Side-chain swaps in a nanobody against a MoaD/ThiS family protein

The target was a MoaD/ThiS family protein from Bacteroidota: MKIHVYARLKDYFQPEFEVAGEHVRNTDELKALLLTLNDKAGEILSSCRFAVEEGFIDNEFKLNEYDTVVIIPPSSGG

The starting nanobody, numbered sequentially along its chain, was: QVQLQESGGGLVQAGGSLRLSCAASGSIDSIDEMGWYRQAPGKEREFVAGILTSGFTHYADSVKGRFTISRDNDTVYLQMNSLKPEDTAVYYCAANTGADFDDEESYDYWGQGTQVTVSS

A model of the two together, with the target as the first chain:
Amino acid sequence: MKIHVYARLKDYFQPEFEVAGEHVRNTDELKALLLTLNDKAGEILSSCRFAVEEGFIDNEFKLNEYDTVVIIPPSSGG
Amino acid sequence: QVQLQESGGGLVQAGGSLRLSCAASGSIDSIDEMGWYRQAPGKEREFVAGILTSGFTHYADSVKGRFTISRDNDTVYLQMNSLKPEDTAVYYCAANTGADFDDEESYDYWGQGTQVTVSS
Repeated sequence: MKIHVYARLKDYFQPEFEVAGEHVRNTDELKALLLTLNDKAGEILSSCRFAVEEGFIDNEFKLNEYDTVVIIPPSSGG
Repeated sequence: QVQLQESGGGLVQAGGSLRLSCAASGSIDSIDEMGWYRQAPGKEREFVAGILTSGFTHYADSVKGRFTISRDNDTVYLQMNSLKPEDTAVYYCAANTGADFDDEESYDYWGQGTQVTVSS
């Protein structure tokens, strides 16, 4: 599973990287996996939007190990 | 440090098509998103379309299915089909180091604008 992160998420992760996605079926499980990579990202990950080729997704969307996931943090408001 | 140059605007009859281009130059390595906003006379500037470095695209509801944003290297295109008089506006290219399509204030760089006029 390929991951692209943007904006302030680049303070926590590389801009582009791969994860072992065979057990990642939804965005909650993806967040949990990402927290194992950087345990300081919990607050920012809780407010991110997730997207795949089809568009923005929620936790009801079923991910597969070959998806590319784009993760977009909220605007800083400023 | 980033310059944006729009082109491709003009006058077209309703139902017609135009293709806008936005060339980016300068210190472009940190740009995560490029996109288009538009401003009609007497109205506030509104989001039209954006594209991320990953290729992910997002559109305003008013243009979905008619407009297509694409990127080729440092140039972003907006293909506008089935144009309506309501699409008449100045179209601005914009770029930012974030990925917040709907937040005009998060955009760091703006072009000068290109006029699109759709006659009925």

All structures and binding outcomes described here were computed predictions, not measurements.

The first round put leucine in place of Glu33 and glycine in place of Ser54. Glu33, in CDR1, had no steady partner, while Ser54, in CDR2, lay against target His4 and hydrogen-bonded to target Tyr6 through both backbone and side chain. The pair was predicted to favor complex formation strongly, and the variant became the current lead. Leu33 stayed clear of the target, Gly54 kept only the backbone bond, and binder Thr53 lost its bond to Tyr6. These losses did not explain the gain, though glycine may have let the loop turn more easily.

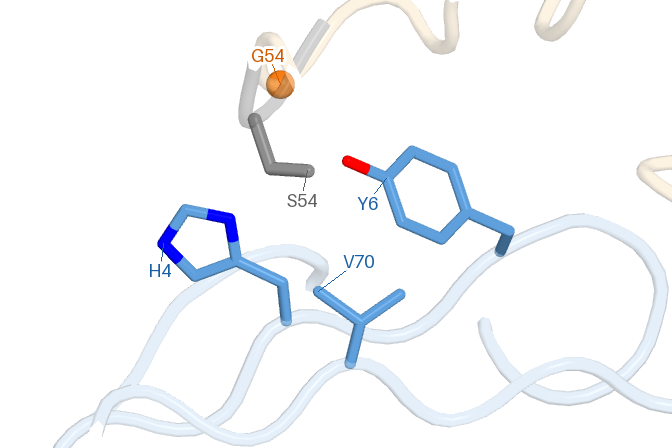
Glycine in place of Ser54, with the old side chain gray, the new residue orange, and target His4, Tyr6 and Val70 blue. These views use one predicted model apiece and draw its polar contacts as dashes; a bond that most other predictions lack is treated as absent in the text.

Round two placed alanine at Thr97 and serine at Gly98, two CDR3 residues that grazed target Ala7. This binder was expected to bind less avidly than the current lead and was set aside. Both new residues still grazed Ala7, and Ser98 also brushed target Ser75, changes too small to explain the decline.

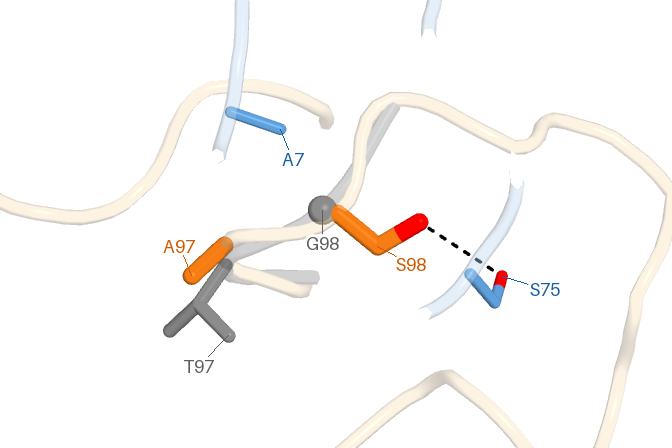
Alanine in place of Thr97 and serine in place of Gly98, with target Ala7 and Ser75.

Round three tried tryptophan in place of Phe56 and isoleucine in place of Gly98. The binder's Phe56 had rested on target Ala51, Gly55, Phe56 and Val70, while Gly98 skimmed target Ala7. Judged against the current lead, the swaps conferred greatly diminished predicted binding. Trp56 covered the same patch and added a hydrogen bond to the backbone of target Val52, but Ile98 gained nothing, and binder Phe101 lost contact with target Phe56. Extra bulk at either position may have displaced CDR3.

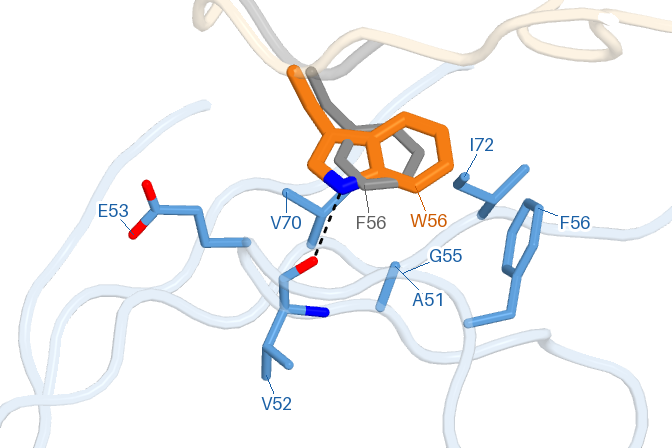
Tryptophan in place of binder Phe56, with target Ala51, Val52, Gly55, Phe56 and Val70.

In round four, alanine replaced Thr53, which lightly touched target Tyr6, and valine replaced binder Phe56 on its largely nonpolar patch. With these swaps, the binder was modelled as binding far more loosely than the current lead. No reliable pose emerged. Valine was perhaps too short to cover the patch, although its effect could not be separated from that of alanine.

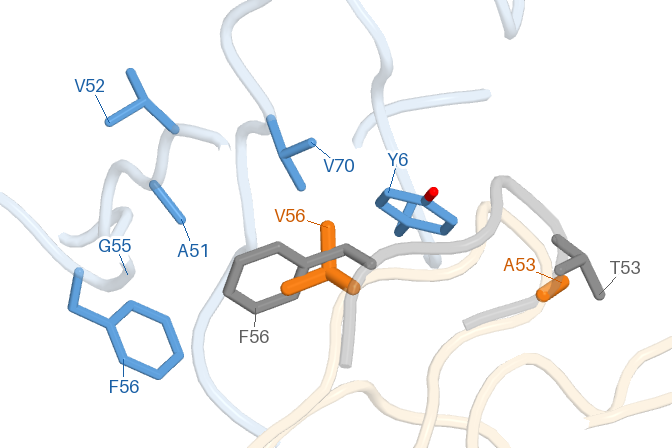
Alanine in place of Thr53 and valine in place of binder Phe56, with target Tyr6, Ala51, Phe56 and Val70.

Round five introduced glutamate in place of Leu33, proline in place of Gly54 and glycine in place of Ala99. Leu33 had no steady partner, Gly54 bonded to target Tyr6, and Ala99 sat against Tyr6 and target Ile72. The combination was predicted to disfavor complex formation strongly, and its placement was uncertain. Proline may have distorted the CDR2 turn, while glycine removed a methyl group from the interface.

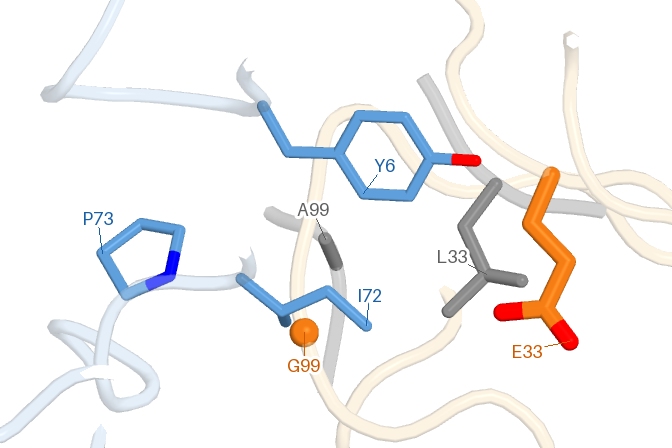
Glycine in place of Ala99 and glutamate in place of Leu33, with target Tyr6, Ile72 and Pro73.

Round six put serine in place of Gly98, beside target Ala7, and glutamine in place of Asp100, which formed a salt bridge with target Arg49. The resulting binder was expected to bind more avidly than the current lead, and it took over that role. Gln100 hydrogen-bonded to the backbone of target Pro73 and leaned on target Ser75, while Ser98 grazed target Ala7 and Ile72. Binder Asp103 lost its bond to Ser75. A longer, neutral side chain able to donate a hydrogen bond may have suited this exposed backbone, though neither swap was tested alone.

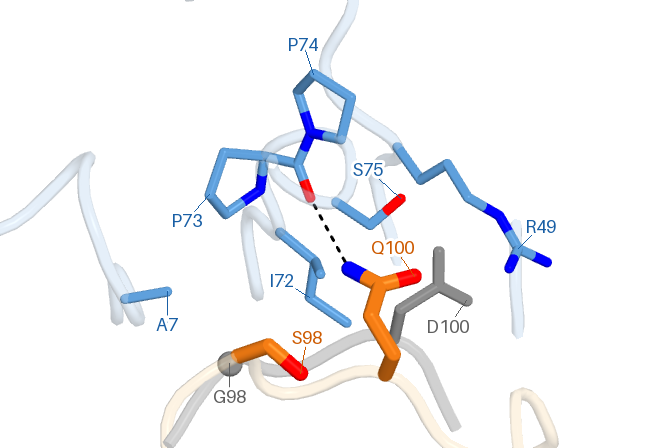
Serine in place of Gly98 and glutamine in place of Asp100, with target Ala7, Arg49, Ile72, Pro73 and Ser75.

In round seven, leucine replaced Gln100, the partner of target Pro73 and Ser75, and tyrosine replaced Phe101, which lay against target Phe56. Relative to the current lead, the pair conferred much weaker computed binding, with no dependable pose. Leucine could not supply glutamine's side-chain hydrogen bond, and tyrosine's hydroxyl may have fitted poorly at a nonpolar contact.

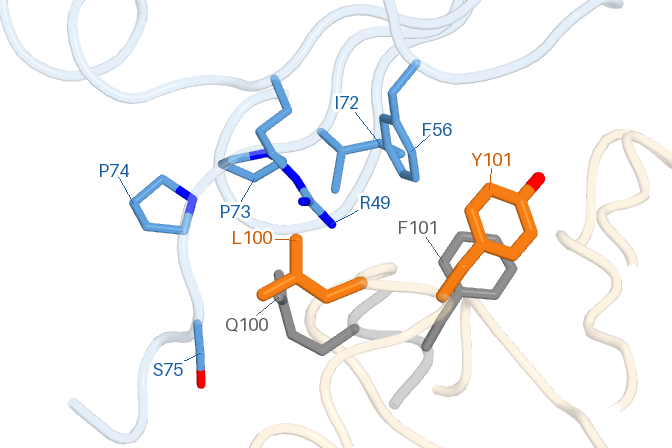
Leucine in place of Gln100 and tyrosine in place of Phe101, with target Phe56, Pro73 and Ser75.

Round eight combined valine in place of binder Phe56, alanine in place of Thr97 and arginine in place of Ser98. The ring had covered the patch around target Ala51, and the other two had skirted target Ala7. Once these swaps were made, the binder was predicted to hold the target far more loosely and could not be placed with confidence. Both Val56 variants had now fared badly, suggesting a need for the ring without isolating it.

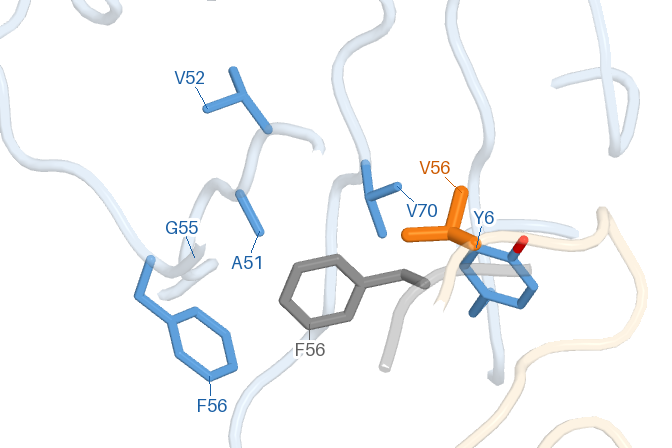
Valine in place of binder Phe56, with target Ala51, Gly55, Phe56 and Val70.

Round nine tried isoleucine in place of the noncontacting Leu33, with aspartate in place of both Ser98, near target Ala7 and Ile72, and Gln100, bonded to target Pro73. In the prediction, these swaps heavily disfavored complex formation, and no clear arrangement appeared. Two more carboxylates in an already acidic CDR3 may have unsettled the loop, besides removing glutamine's donor group.

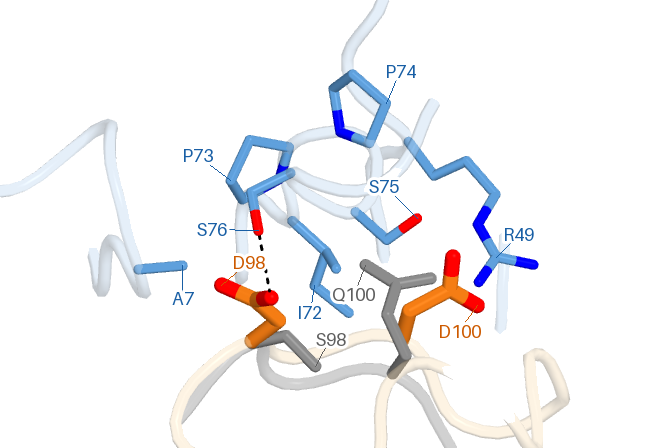
Aspartate in place of both Ser98 and Gln100, with target Ala7, Arg49, Pro73 and Ser75.

Round ten made the same two aspartate swaps along with serine in place of Gly54, whose only contact was its backbone bond to target Tyr6. This binder was expected to bind much less avidly than the current lead. Yet Ser54 recovered its contacts with target His4 and Tyr6, Asp100 paired with target Arg49, and both aspartates met target Ser75. The bond to target Pro73 disappeared, however, and binder Phe56 left target Val70. Those interactions may have mattered more than the ones regained.

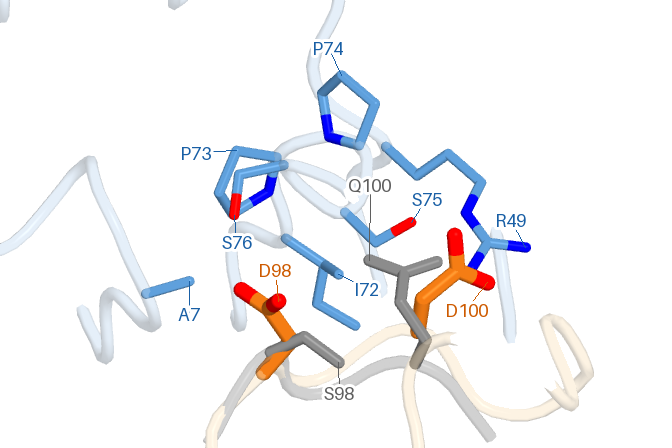
Aspartate in place of Ser98 and Gln100, shown with target Arg49, Ile72, Pro73 and Ser75.

Round eleven put valine in place of Gly54, asparagine in place of Thr97 and arginine in place of Gln100, residues that had met target Tyr6, Ala7 and Pro73, respectively. Judged against the current lead, the set conferred sharply diminished predicted binding. With no trustworthy pose, the cause remained open, but branched valine may have strained a turn that suited glycine.

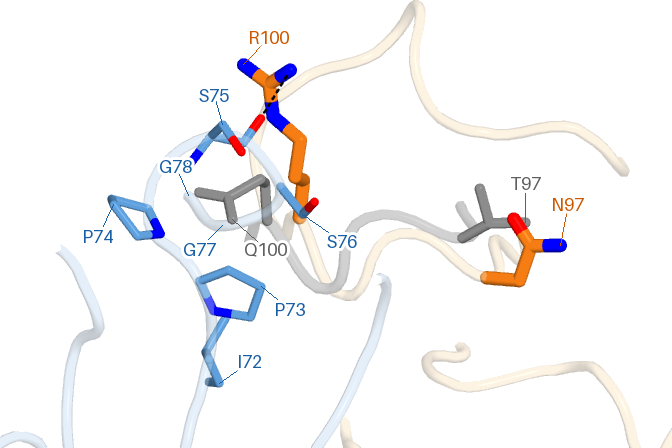
Arginine in place of Gln100 and asparagine in place of Thr97, with the target stretch from Ile72 to Gly78.

In round twelve, aspartate replaced Gly54 beside target Tyr6, histidine replaced binder Phe56 on the patch around target Ala51, and threonine replaced Ser106, which just reached target Ser75. So altered, the binder was computed to bind far more loosely, and its position was unresolved. Bringing a charge and a smaller, more polar ring toward a mostly nonpolar surface was a plausible cause.

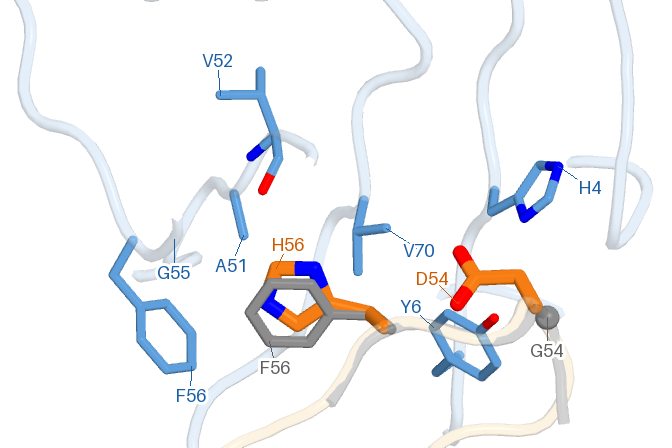
Aspartate in place of Gly54 and histidine in place of binder Phe56, laid onto the earlier design's pose, with target Tyr6, Ala51, Phe56 and Val70.

Round thirteen tried lysine in place of Ser98, which grazed target Ala7 and Ile72, and arginine in place of Ser106, at the edge of target Ser75. The swaps were predicted to disfavor complex formation markedly. Arg106 hydrogen-bonded to the backbone of Ser75, and Lys98 brushed only Ala7. The contacts did not account for so large a loss, although long, charged side chains may have been costly to accommodate there.

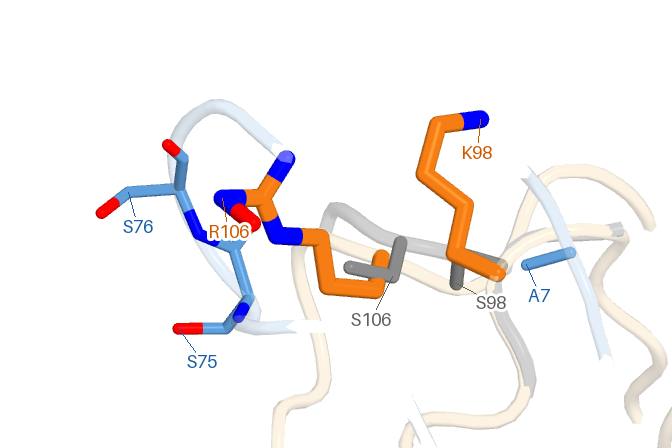
Lysine in place of Ser98 and arginine in place of Ser106, with target Ala7, Ser75 and Ser76.

Round fourteen introduced valine in place of Asp32, isoleucine in place of Thr53 and methionine in place of Gly54. All three had bordered target Tyr6, and Asp32 also bonded to the backbone of target Ala7 and formed a salt bridge with target Lys10. The variant was expected to bind far less avidly than the current lead and yielded no credible pose. Valine could make neither of aspartate's polar interactions, and the larger CDR2 residues may have crowded Tyr6.

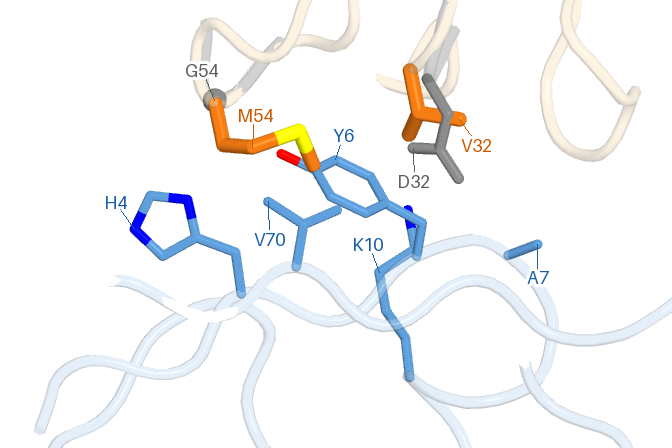
Valine in place of Asp32 and methionine in place of Gly54, laid onto the earlier design's pose, with target Tyr6, Ala7 and Lys10.

Round fifteen put serine in place of Thr97, glutamate in place of Asp102 and proline in place of Glu104. Thr97 had grazed target Ala7, and the other two had no steady partners. Compared with the current lead, the swaps conferred improved predicted binding, and all three were carried forward. Ser97 still grazed Ala7, and Glu102 and Pro104 made no lasting contact, so the interface offered no explanation. Proline may have steadied CDR3, but its share was not isolated.

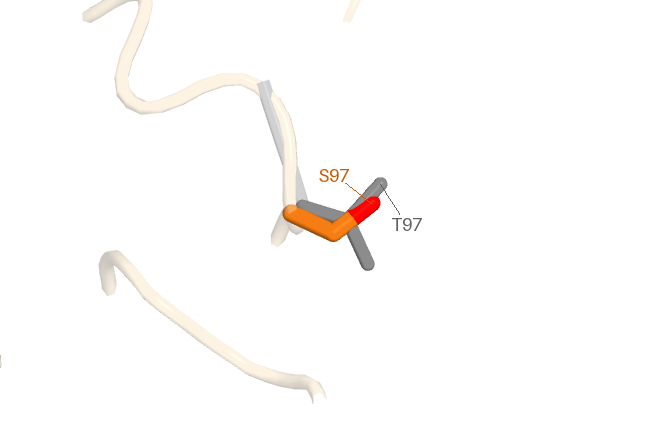
Serine in place of Thr97, with no target residue close enough to be drawn.

In round sixteen, glutamate replaced Asp32, phenylalanine replaced Leu52 and aspartate replaced binder Gly55. Asp32 had engaged target Tyr6, Ala7 and Lys10, while Leu52 pressed against Tyr6 and Gly55 skimmed it. With these changes in place, the binder was modelled as binding much more loosely, without a convincing pose. Each swap enlarged a residue around Tyr6, which may have left the ring too little room.

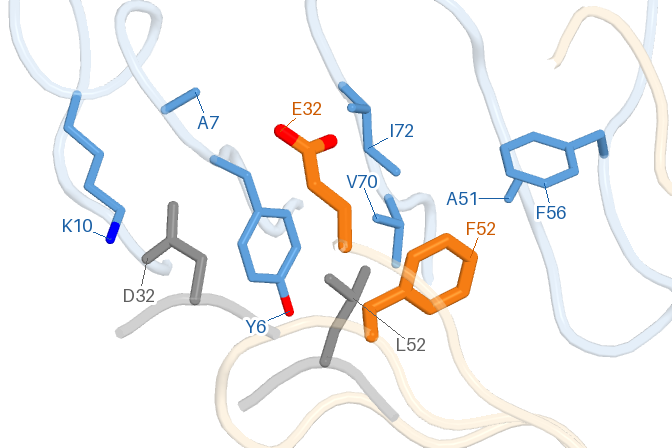
Glutamate in place of Asp32 and phenylalanine in place of Leu52, with target Tyr6, Ala7, Lys10 and Ile72.

Round seventeen restored three starting residues: serine in place of Gly54, aspartate in place of Gln100 and glutamate in place of Pro104. Gly54 had bonded to target Tyr6 and Gln100 to target Pro73, whereas Pro104 had no steady contact. The reversions were predicted to disfavor complex formation strongly. Binder Ser54 and Thr53 regained hydrogen bonds to Tyr6, and binder Asp100 and Asp103 bonded to target Ser75. As in round ten, the Pro73 bond vanished and binder Phe56 lost target Val70, again suggesting that added polar contacts could not make up for a poorer fit.

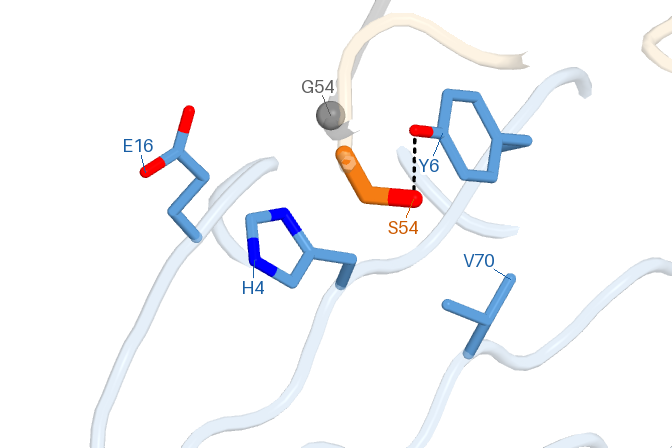
Serine in place of Gly54, with target His4, Tyr6, Glu16 and Val70.

Round eighteen tried glutamate in place of Leu52, which rested on target Tyr6, and methionine in place of binder Phe56, which covered the patch around target Ala51. This binder was expected to bind far less avidly than the current lead, and no reliable pose was found. A carboxylate against an aromatic ring and a flexible chain in place of a flat ring probably both disrupted nonpolar packing.

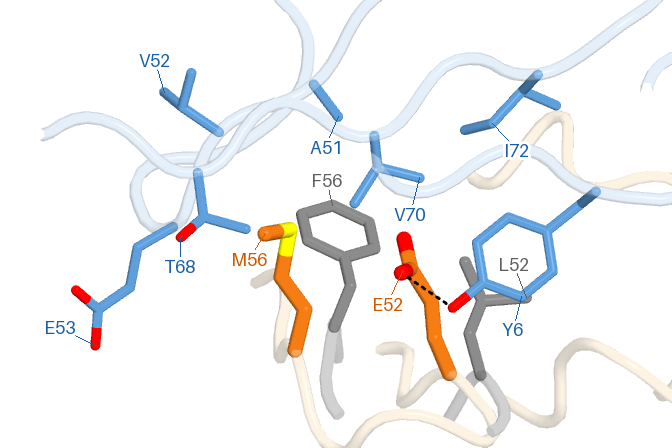
Glutamate in place of Leu52 and methionine in place of binder Phe56, with target Tyr6, Ala51, Val70 and Ile72.

The best design overall came from round fifteen and was predicted to bind far better than the starting nanobody, with a confidently modelled interface. It carried Leu33 and Gly54 from round one, Ser98 and Gln100 from round six, and Ser97, Glu102 and Pro104 from round fifteen.

Its sequence was: QVQLQESGGGLVQAGGSLRLSCAASGSIDSIDLMGWYRQAPGKEREFVAGILTGGFTHYADSVKGRFTISRDNDTVYLQMNSLKPEDTAVYYCAANSSAQFEDPESYDYWGQGTQVTVSS

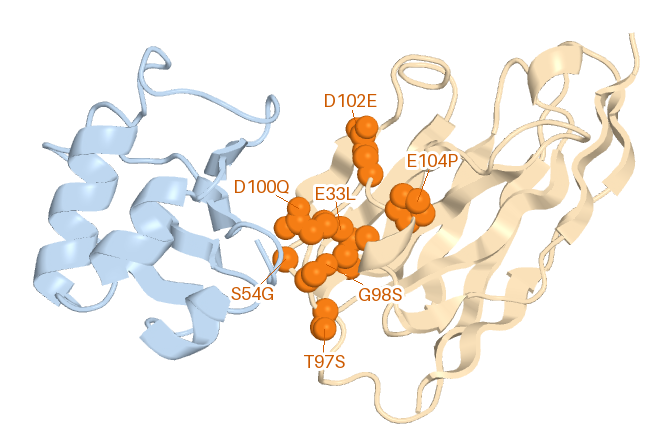
The whole final complex, with the target pale blue, the binder pale orange and the side chains that differ from the start as orange spheres.

The predictions favored a close fit around target Tyr6. On the binder, that meant aspartate at position 32, also reaching target Ala7 and Lys10, leucine at 52, glycine at 54, and alanine at 99, also meeting target Ile72. They favored phenylalanine at binder position 56 over target Ala51, Gly55, Phe56 and Val70, with binder His58 and Phe101 also against the target's Phe56 ring. At position 100 they favored a neutral hydrogen-bond donor, glutamine, for the backbone of target Pro73, accompanied by small residues at 97 and 98.

They disfavored variants with added bulk or charge around target Tyr6, with tryptophan, valine, histidine or methionine at binder position 56, or with large or charged residues at 98. Because swaps always came in groups, these preferences remained inferences. Extra hydrogen bonds and salt bridges were a poor guide to predicted binding, which could fall as they were added and rise with no visible change in contacts.